# Fitting a helical minibinder to a viral thymidylate kinase

The starting design was a 73-residue minibinder that laid its first helix against thymidylate kinase from Immutovirus. All structures and binding effects described here are computed estimates that experiments would need to confirm.

Target sequence: MKRIALVGASSVGKTTVYELLKDRLPEFNFINESTRTVGKYGFPINEDGTSETQLAISSFHLEALLQPGDVILDRCYLDLVVYSTYMENISDSTYNYILDTWMRVAKEYTHFIYFPIEFASVDDGVRSVNEGWRDAIDKQFENNLKAIKALGGDYLTVTGSPKQRVEQILNYIK

Starting binder sequence: DKKDKREKRQLQMIAMYLEQKIELLKKMEEALKNFGDDSDDKKEVKDLLKEFIDFFEEMLDDVREERKELDKE

Co-folded model of the target and the binder:
């Protein structure tokens, strides 16, 4: 059973490719990211996220791995690891839980599709905190995926237009 | 502070990946004991695995020590 995770920083074109894949892989179950659902239940999200926020997201990612058949995941447990490193309102015990859980479930994902930042933020003399944070997040995805590869895993870095990225993904997951 | 917290988390994550790498190499070393003849090639591979394990264990110790130093600040 295929567990294909689309991972990367924000605003890297992942959502466009995710939606295009639905037309090409109608037999796959597409699992949306959980952040909106968690916010709907009243948890603070994004930069205001707490330990409880991340535990709720963890539960959704763990359940997604139990779904029958082949799945395409809009973000996965790796995204939780990467973002949790930078979240101020998360306790150390919650971060430890997330790392430990990641090491237990990382091998359940069959394919990682990495969406890098292709257009580096242009420094206009005053670099915003959000742009620096986005670059740091992207570097952490790259570092984690390299570590996964060193442990016997694999990943694909996609490049180019949305249609080119779809074809790269379809060739990779065969 | 914020920077120290992020650095400690990054070091913790690095330590966890090093632990997994060392465990994999130790499993390979144990598997090697059970296969093949005691040839010069097998001994050479065994010695190389021990060198890599020692190298990564030293790196892990350094990472753990660096994390402890951040706790003193």
């Amino acid at each position: 059973m295929k567990r294909i995770a689309l991972v990367g920083a924000s605003s890297v074109g992942k959502t466009t490719v995710y939606e295009l894949l639905k037309d090409r892989l109608p037999e796959f179950n597409f699992i949306n990211e959980s952040t909106r659902t968690v916010g709907k239940y009243g948890f603070p999200i994004n930069e205001d996220g707490t330990s409880e926020t991340q535990l709720a997201i963890s539960s959704f990612h763990l359940e997604a791995l139990l779904q029958p058949g082949d799945v395409i995941l809009d973000r996965c447990y790796l995204d939780l690891v990467v973002y949790s490193t930078y979240m101020e309102n998360i306790s150390d015990s919650t971060y430890n839980y997330i790392l430990d859980t990641w090491m237990r479930v990382a091998k359940e994902y069959t394919h990682f599709i990495y969406f890098p930042i292709e257009f580096a933020s242009v420094d206009d003399g005053v670099r915003s905190v959000n742009e620096g944070w986005r670059d740091a997040i992207d570097k952490q995805f790259e570092n984690n995926l390299k570590a996964i590869k060193a442990l016997g895993g694999d990943y694909l870095t996609v490049t180019g237009s949305p249609k080119q990225r779809v074809e790269q993904i379809l060739n990779y997951i065969k | 502070d914020k920077k120290d917290k992020r650095e400690k988390r990054q070091l913790q994550m690095i330590a966890m990946y090093l632990e997994q790498k060392i465990e994999l190499l130790k499993k390979m070393e144990e598997a090697l004991k059970n296969f093949g003849d005691d040839s010069d090639d097998k001994k050479e591979v065994k010695d190389l695995l021990k060198e890599f394990i020692d190298f990564f264990e030293e790196m892990l110790d350094d990472v753990r020590e660096e994390r402890k130093e951040l706790d003193k600040e």

Near the beginning of this helix, binder K2, R6, R9 and Q10 met target residues 84–95, a stretch that includes a loop. In the middle, binder Q12, M13 and M16 lay against target L99. Farther along, binder Y17, Q20 and K21 reached target L151 and its neighbors.

Each step applied edits to the incumbent, the best binder up to that point.

## 1. Y17N

Binder Y17, on the first helix, hydrogen-bonded to target W102 and N144 and packed against M103, N144, A147 and L151. With Y17N, the complex was predicted to form far less readily. No reliable binding arrangement emerged, suggesting that this design depended on the reach and surface of the ring. The edit was discarded.

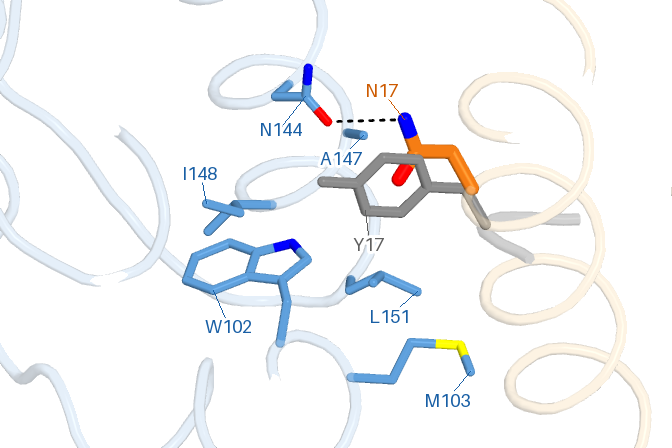
Y17N near target W102, M103, N144 and L151, with the old side chain in gray, the new one in orange and target residues in blue. The close-ups each come from a single predicted structure, whose polar contacts are dashed; the text follows the consensus of the predictions, so the two can differ.

## 2. Q10E/K21I

Binder Q10 hydrogen-bonded to target Y86, while binder K21 touched target L151 and bonded to the backbone of A150. With Q10E/K21I, the binder ended up with better predicted binding and became the incumbent.

Glutamate kept the bond to target Y86, and isoleucine retained only the L151 contact. A charged acceptor may suit the tyrosine hydroxyl, and a nonpolar side chain the leucine, but neither edit was tested alone.

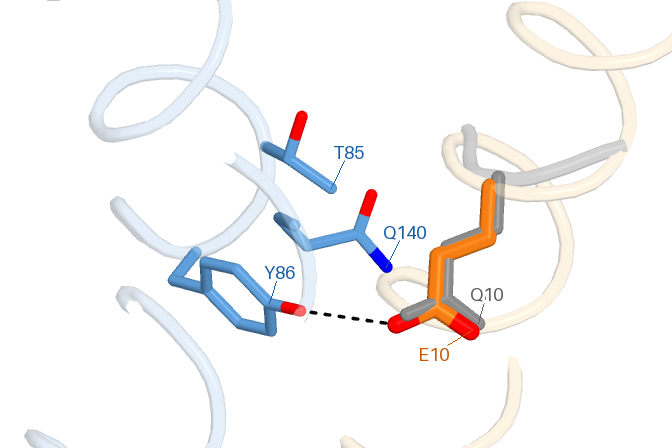
Q10E beside target T85, Y86 and Q140.

## 3. R9N/Y17Q/E29L/D40P

Binder R9 hydrogen-bonded to the target backbone at S84, M87, I90 and Y95, packed against T85 and Y95, and formed a salt bridge with D92. Binder Y17 lay between target W102 and N144, whereas binder E29 and D40, the latter on the second helix, made no lasting contact.

Relative to the incumbent, R9N/Y17Q/E29L/D40P was predicted to bind far worse and was dropped. Its placement was uncertain. Shortening two well-connected side chains was a plausible cause, although proline can also disturb a helix.

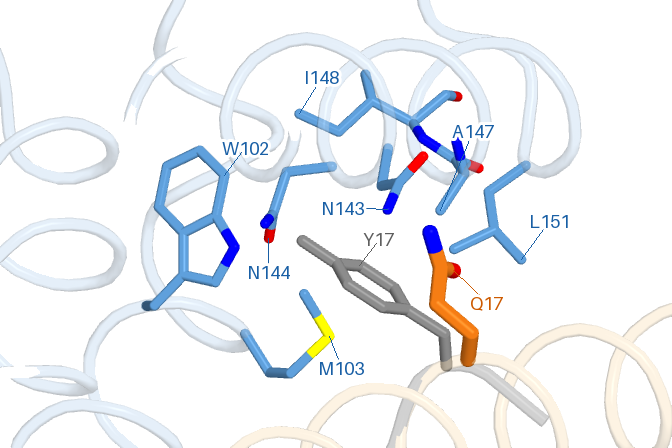
Y17Q near target W102, N144 and L151, with the variant laid onto the earlier design's pose.

## 4. R6F/R9N/Q12T/K33R

Binder R6 rested on target Y86, and binder R9 held the target loop. Binder Q12 touched target Y95 and L99 and hydrogen-bonded to N96, while binder K33 lay outside the interface.

The R6F/R9N/Q12T/K33R variant looked like a far worse binder in the prediction, with no dependable docking position, and was rejected. Suspicion fell on R9N, shared with step 3, though the other edits could have contributed.

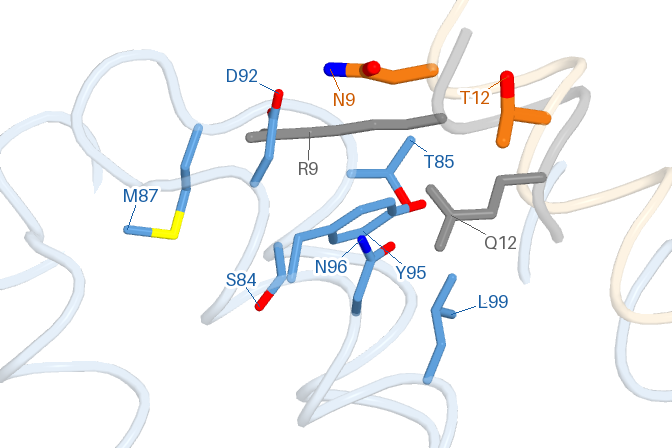
R9N and Q12T near target S84, D92, Y95 and L99.

## 5. E29L

Binder E29 sat farther along the first helix, without a persistent target contact. E29L left predicted binding about the same. Leucine also made no lasting contact, which probably explained the indifference, and the incumbent stood.

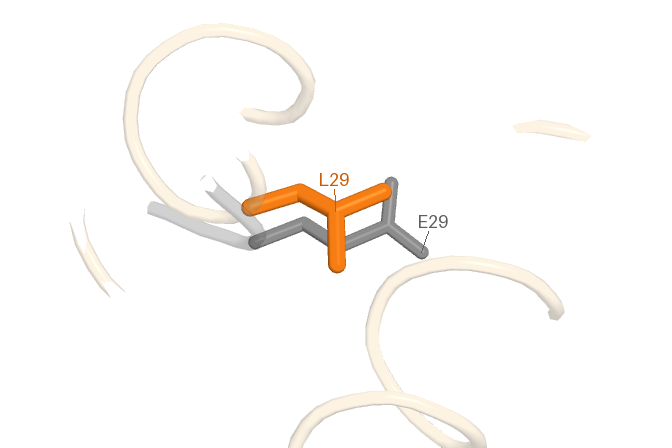
E29L, with no target residue close enough to be drawn.

## 6. R6F

Binder R6 touched only target Y86. Upon R6F, the modelled complex formed more readily, and the variant became the incumbent.

The phenyl ring packed against target Y86, M87 and E88, and binder E10 now also leaned on Y86. A broad, rigid ring probably covered this helix-to-loop junction better than flexible arginine. An edit from a rejected combination thus proved useful alone.

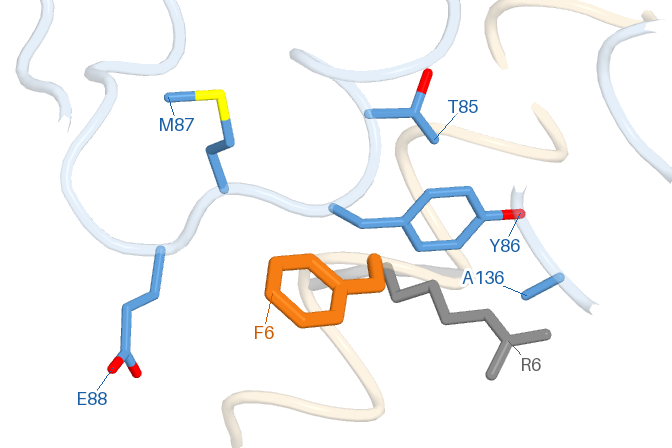
R6F beside target Y86, M87 and E88.

## 7. K5M/Q12T/Y17N/Q20A

Binder K5 hydrogen-bonded to the target backbone at E88 and I90. Binder Q12 contacted target Y95, N96 and L99, binder Y17 spanned target W102 to L151, and binder Q20 touched target M103 and L151. With K5M/Q12T/Y17N/Q20A, the complex was expected to form more readily, and all four edits were carried forward.

Binder M5 packed against target E88, T12 against L99, and A20 against L151. Binder N17 bonded to target N144 and touched A147, while binder M13 gained a contact with N144. The smaller side chains may have let the helix settle differently, though no single edit could be credited. Y17N, so damaging in step 1, was acceptable among these altered neighbors.

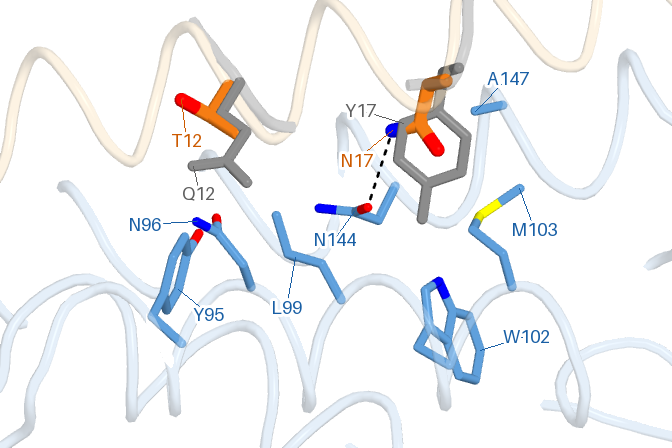
Y17N and Q12T near target N96, L99, N144 and A147.

## 8. M16K/D38A

Binder M16 lay on target L99 and M103, and binder D38 occupied a loop with no steady target contact. With M16K/D38A, the binder ended up with about the same predicted affinity, so neither edit was kept.

Lysine preserved the packing and added a salt bridge to target D100, while alanine stayed uninvolved. Exposed salt bridges often gain little, because both charges must give up water.

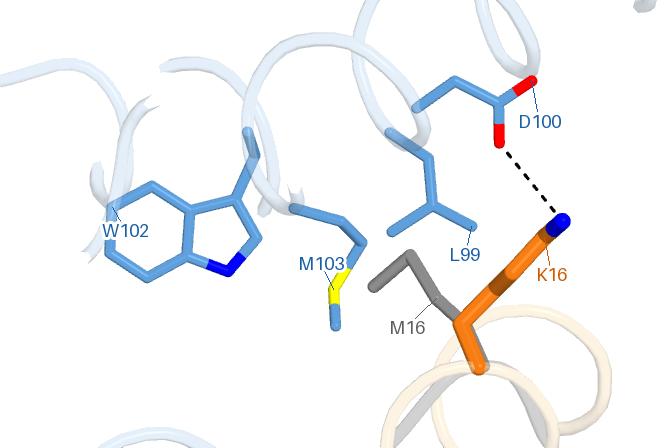
M16K beside target L99, D100 and M103.

## 9. R9I/N17D/A20F/L24Q

Binder R9 gripped the target loop, binder N17 bonded to target N144, and binder A20 and L24 touched target L151. Relative to the incumbent, R9I/N17D/A20F/L24Q was predicted to bind far worse and was set aside.

No convincing complex was obtained. Isoleucine cannot reproduce arginine's side-chain hydrogen bonds or charge, a likely liability, but the other edits obscured its share.

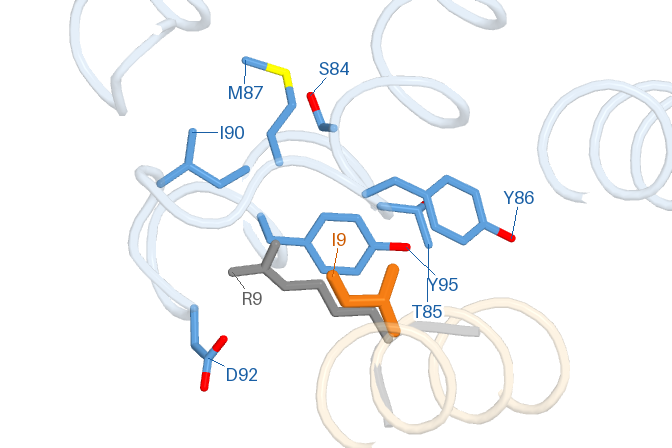
R9I near target S84, M87, I90 and D92, with the variant laid onto the earlier design's pose.

## 10. R9N/L24Y

Binder R9 and L24 sat toward opposite ends of the interface, at the target loop and target L151 respectively. The R9N/L24Y variant looked like a far weaker binder in the model and was not retained.

The binder moved to a different position, where N9 had no stable contact and Y24 hydrogen-bonded to target E63. That bond probably reflected the displacement more than any useful new interaction.

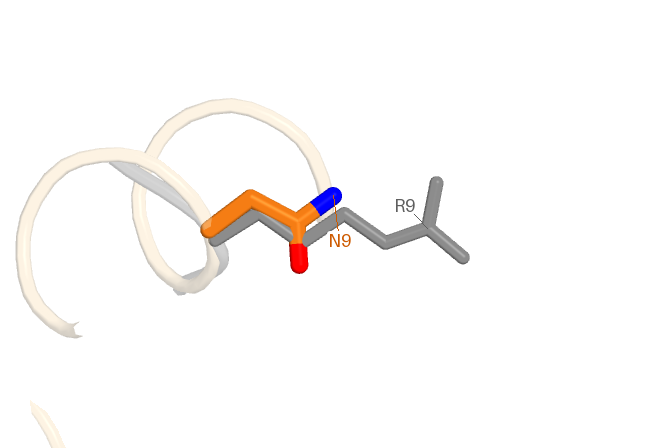
R9N, with the old binder laid onto the new pose and no target residue close enough to be drawn.

## 11. M16R/L24F

Binder M16 covered target L99 and M103, and binder L24 touched target L151. M16R/L24F left predicted binding roughly unchanged, and the incumbent remained.

Both replacements kept those contacts. Arginine added a salt bridge to target D100, and binder I21 reached target A147. As with lysine, a long hydrocarbon stem apparently stood in for methionine, with no evident net benefit from the charge.

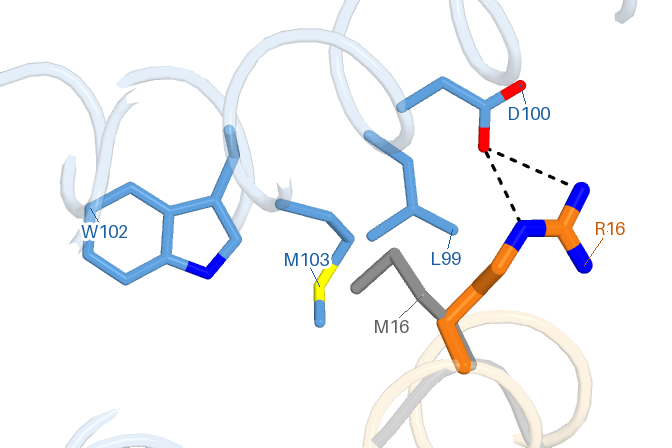
M16R beside target L99, D100 and M103.

## 12. R9N

Binder R9 joined its backbone hydrogen bonds around the target loop with a salt bridge to target D92. Upon R9N alone, the modelled complex formed far less readily, and the edit was rejected.

The binder again shifted, leaving N9 without a lasting partner. Asparagine is polar, but presumably too short to span these acceptors, and it has no charge to pair with aspartate. This loss could by itself account for steps 3, 4 and 10.

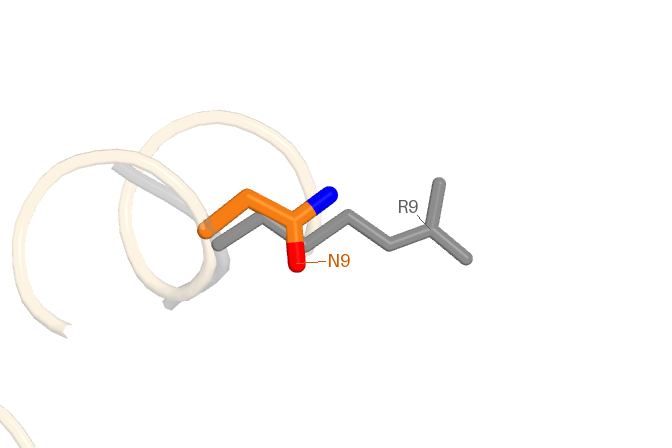
R9N alone, with the old binder laid onto the new pose and no target residue within drawing range.

## 13. L24Y

Binder L24 met target L151 at the edge of the interface. With L24Y, the complex was predicted to form about as readily, so leucine stayed.

Tyrosine packed on target L151, and binder I21 picked up target A147. This edge seemed to accept a ring without rewarding it, further implicating R9N in step 10.

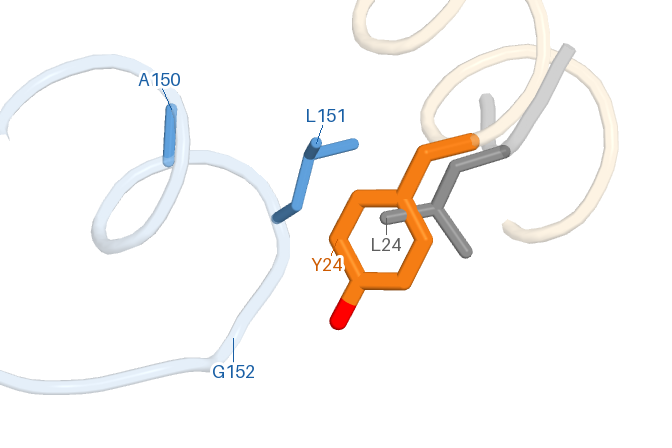
L24Y beside target A150, L151 and G152.

## 14. K2Y/E10Y/N17Y/A20V

Binder K2 touched target E88, and binder E10 bonded to and packed on target Y86. Binder N17 met target N144 and A147, and binder A20 met target L151. With K2Y/E10Y/N17Y/A20V, the binder ended up with far worse predicted binding, and the set was discarded.

Binder Y17 recovered its original contacts, V20 added target M103, and Y2 stayed on target E88. However, binder Y10 traded target Y86 for Q140, binder F6 lost a contact it had acquired with target W133, and binder M13 lost target Q140 and N144. The added bulk may collectively have lifted the helix from these partners.

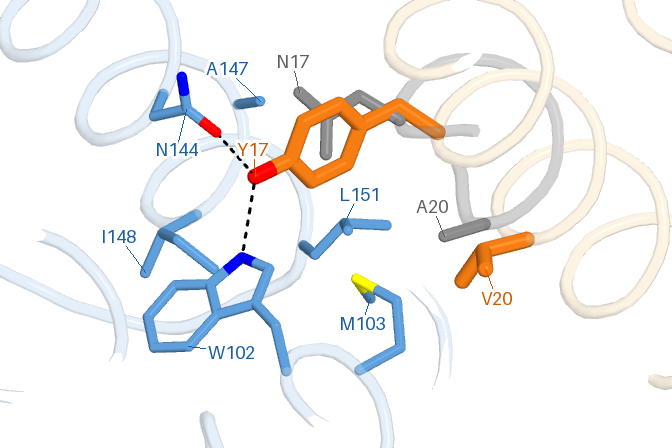
N17Y and A20V near target W102, M103, N144 and L151.

## 15. M13T/F52Q

Binder M13 sat centrally against target L99, Q140 and N144. Binder F52, on the second helix, had no sustained target contact. Relative to the incumbent, M13T/F52Q was expected to bind far worse and was dropped.

The variant could not be placed with confidence. Threonine may have left a gap at the interface, or glutamine may have weakened the binder's own core; the two possibilities were not separated.

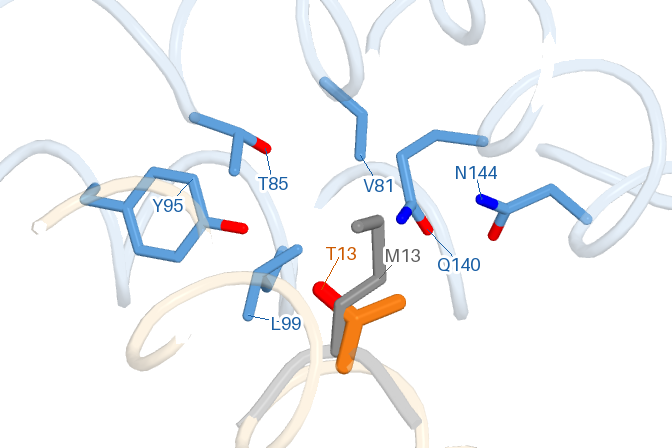
M13T near target L99, Q140 and N144, with the variant laid onto the earlier design's pose.

## 16. M16F/A20L/I21V/L24M

Binder M16 packed on target L99 and M103. Binder A20, I21 and L24 clustered around target L151, with I21 also touching A150. The M16F/A20L/I21V/L24M variant looked like a worse binder in the prediction and was not adopted.

Binder F16 added target D100 and L20 added target M103, while V21 lost target A150 and M24 kept L151. Crowding or a ring beside a carboxylate might have been costly, but the contacts gave no clear explanation.

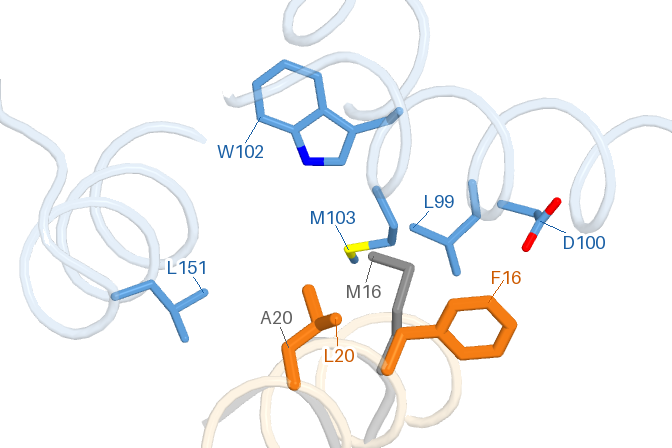
M16F and A20L near target L99, D100, M103 and L151.

## 17. M5K/L24Y

Binder M5 rested on target E88, and binder L24 on target L151. M5K/L24Y left the binder about equally good by prediction, and the incumbent was kept.

Lysine regained hydrogen bonds to the target backbone at E88 and I90, tyrosine stayed on L151, and binder I21 reached target A147. Both edited positions appeared tolerant.

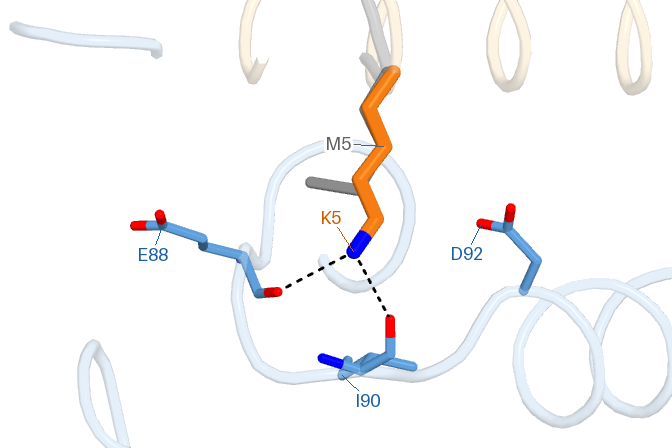
M5K beside target E88, I90 and D92.

## 18. M5K

Binder M5 had target E88 as its only partner. Upon M5K alone, the modelled complex formed about as readily, and methionine was retained.

Lysine replaced the packing with a hydrogen bond to the backbone of target E88, apparently an even trade. This suggested that K5M had contributed little to the gain in step 7.

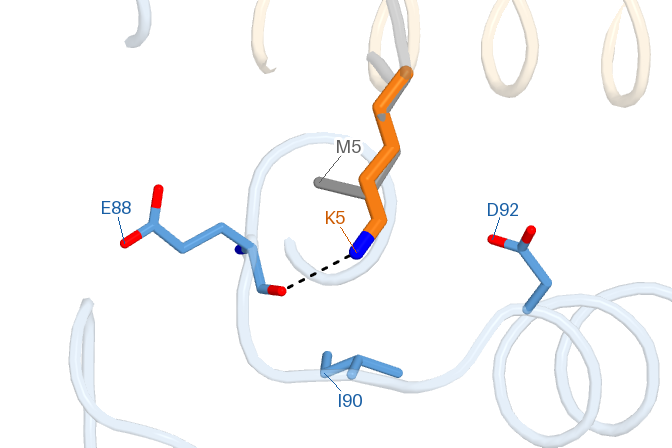
M5K alone, near target E88, I90 and D92.

## What the target wants from a binder

The best design came from step 7 and carried K5M/R6F/Q10E/Q12T/Y17N/Q20A/K21I. It had a confidently modelled interface and was predicted to bind far better than the starting design.

Final binder sequence: DKKDMFEKRELTMIAMNLEAIIELLKKMEEALKNFGDDSDDKKEVKDLLKEFIDFFEEMLDDVREERKELDKE

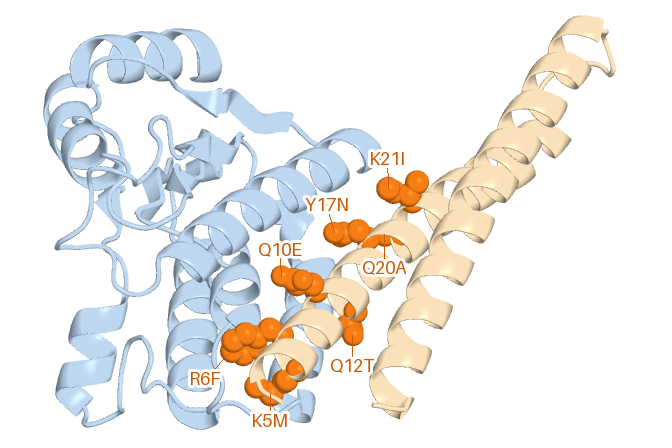
The final complex, with the target in pale blue, the binder in pale orange and side chains that differ from the start as orange spheres.

Above all, the predictions favored arginine at binder position 9, bonding to the target loop backbone and pairing with target D92. Beside it, they favored phenylalanine at binder position 6, over target Y86, M87, E88 and W133. Glutamate at binder position 10 and isoleucine at 21 were favored as a pair, supplying a hydrogen bond to target Y86 and nonpolar cover for target A150 and L151.

In the middle, the preferred binder combination kept M13 against target L99, Q140 and N144, surrounded by the compact T12, N17 and A20. The best choice at position 17 depended on the rest of the design. Binder position 16 accepted long, flexible side chains, position 5 methionine or lysine, and position 24 leucine or an aromatic ring.

The predictions argued against replacing binder R9 and, less conclusively, against shortening M13 while making F52 polar, or adding several bulky residues along the contact face. Salt bridges to target D100 brought no evident gain, and more contacts did not reliably mean stronger predicted binding.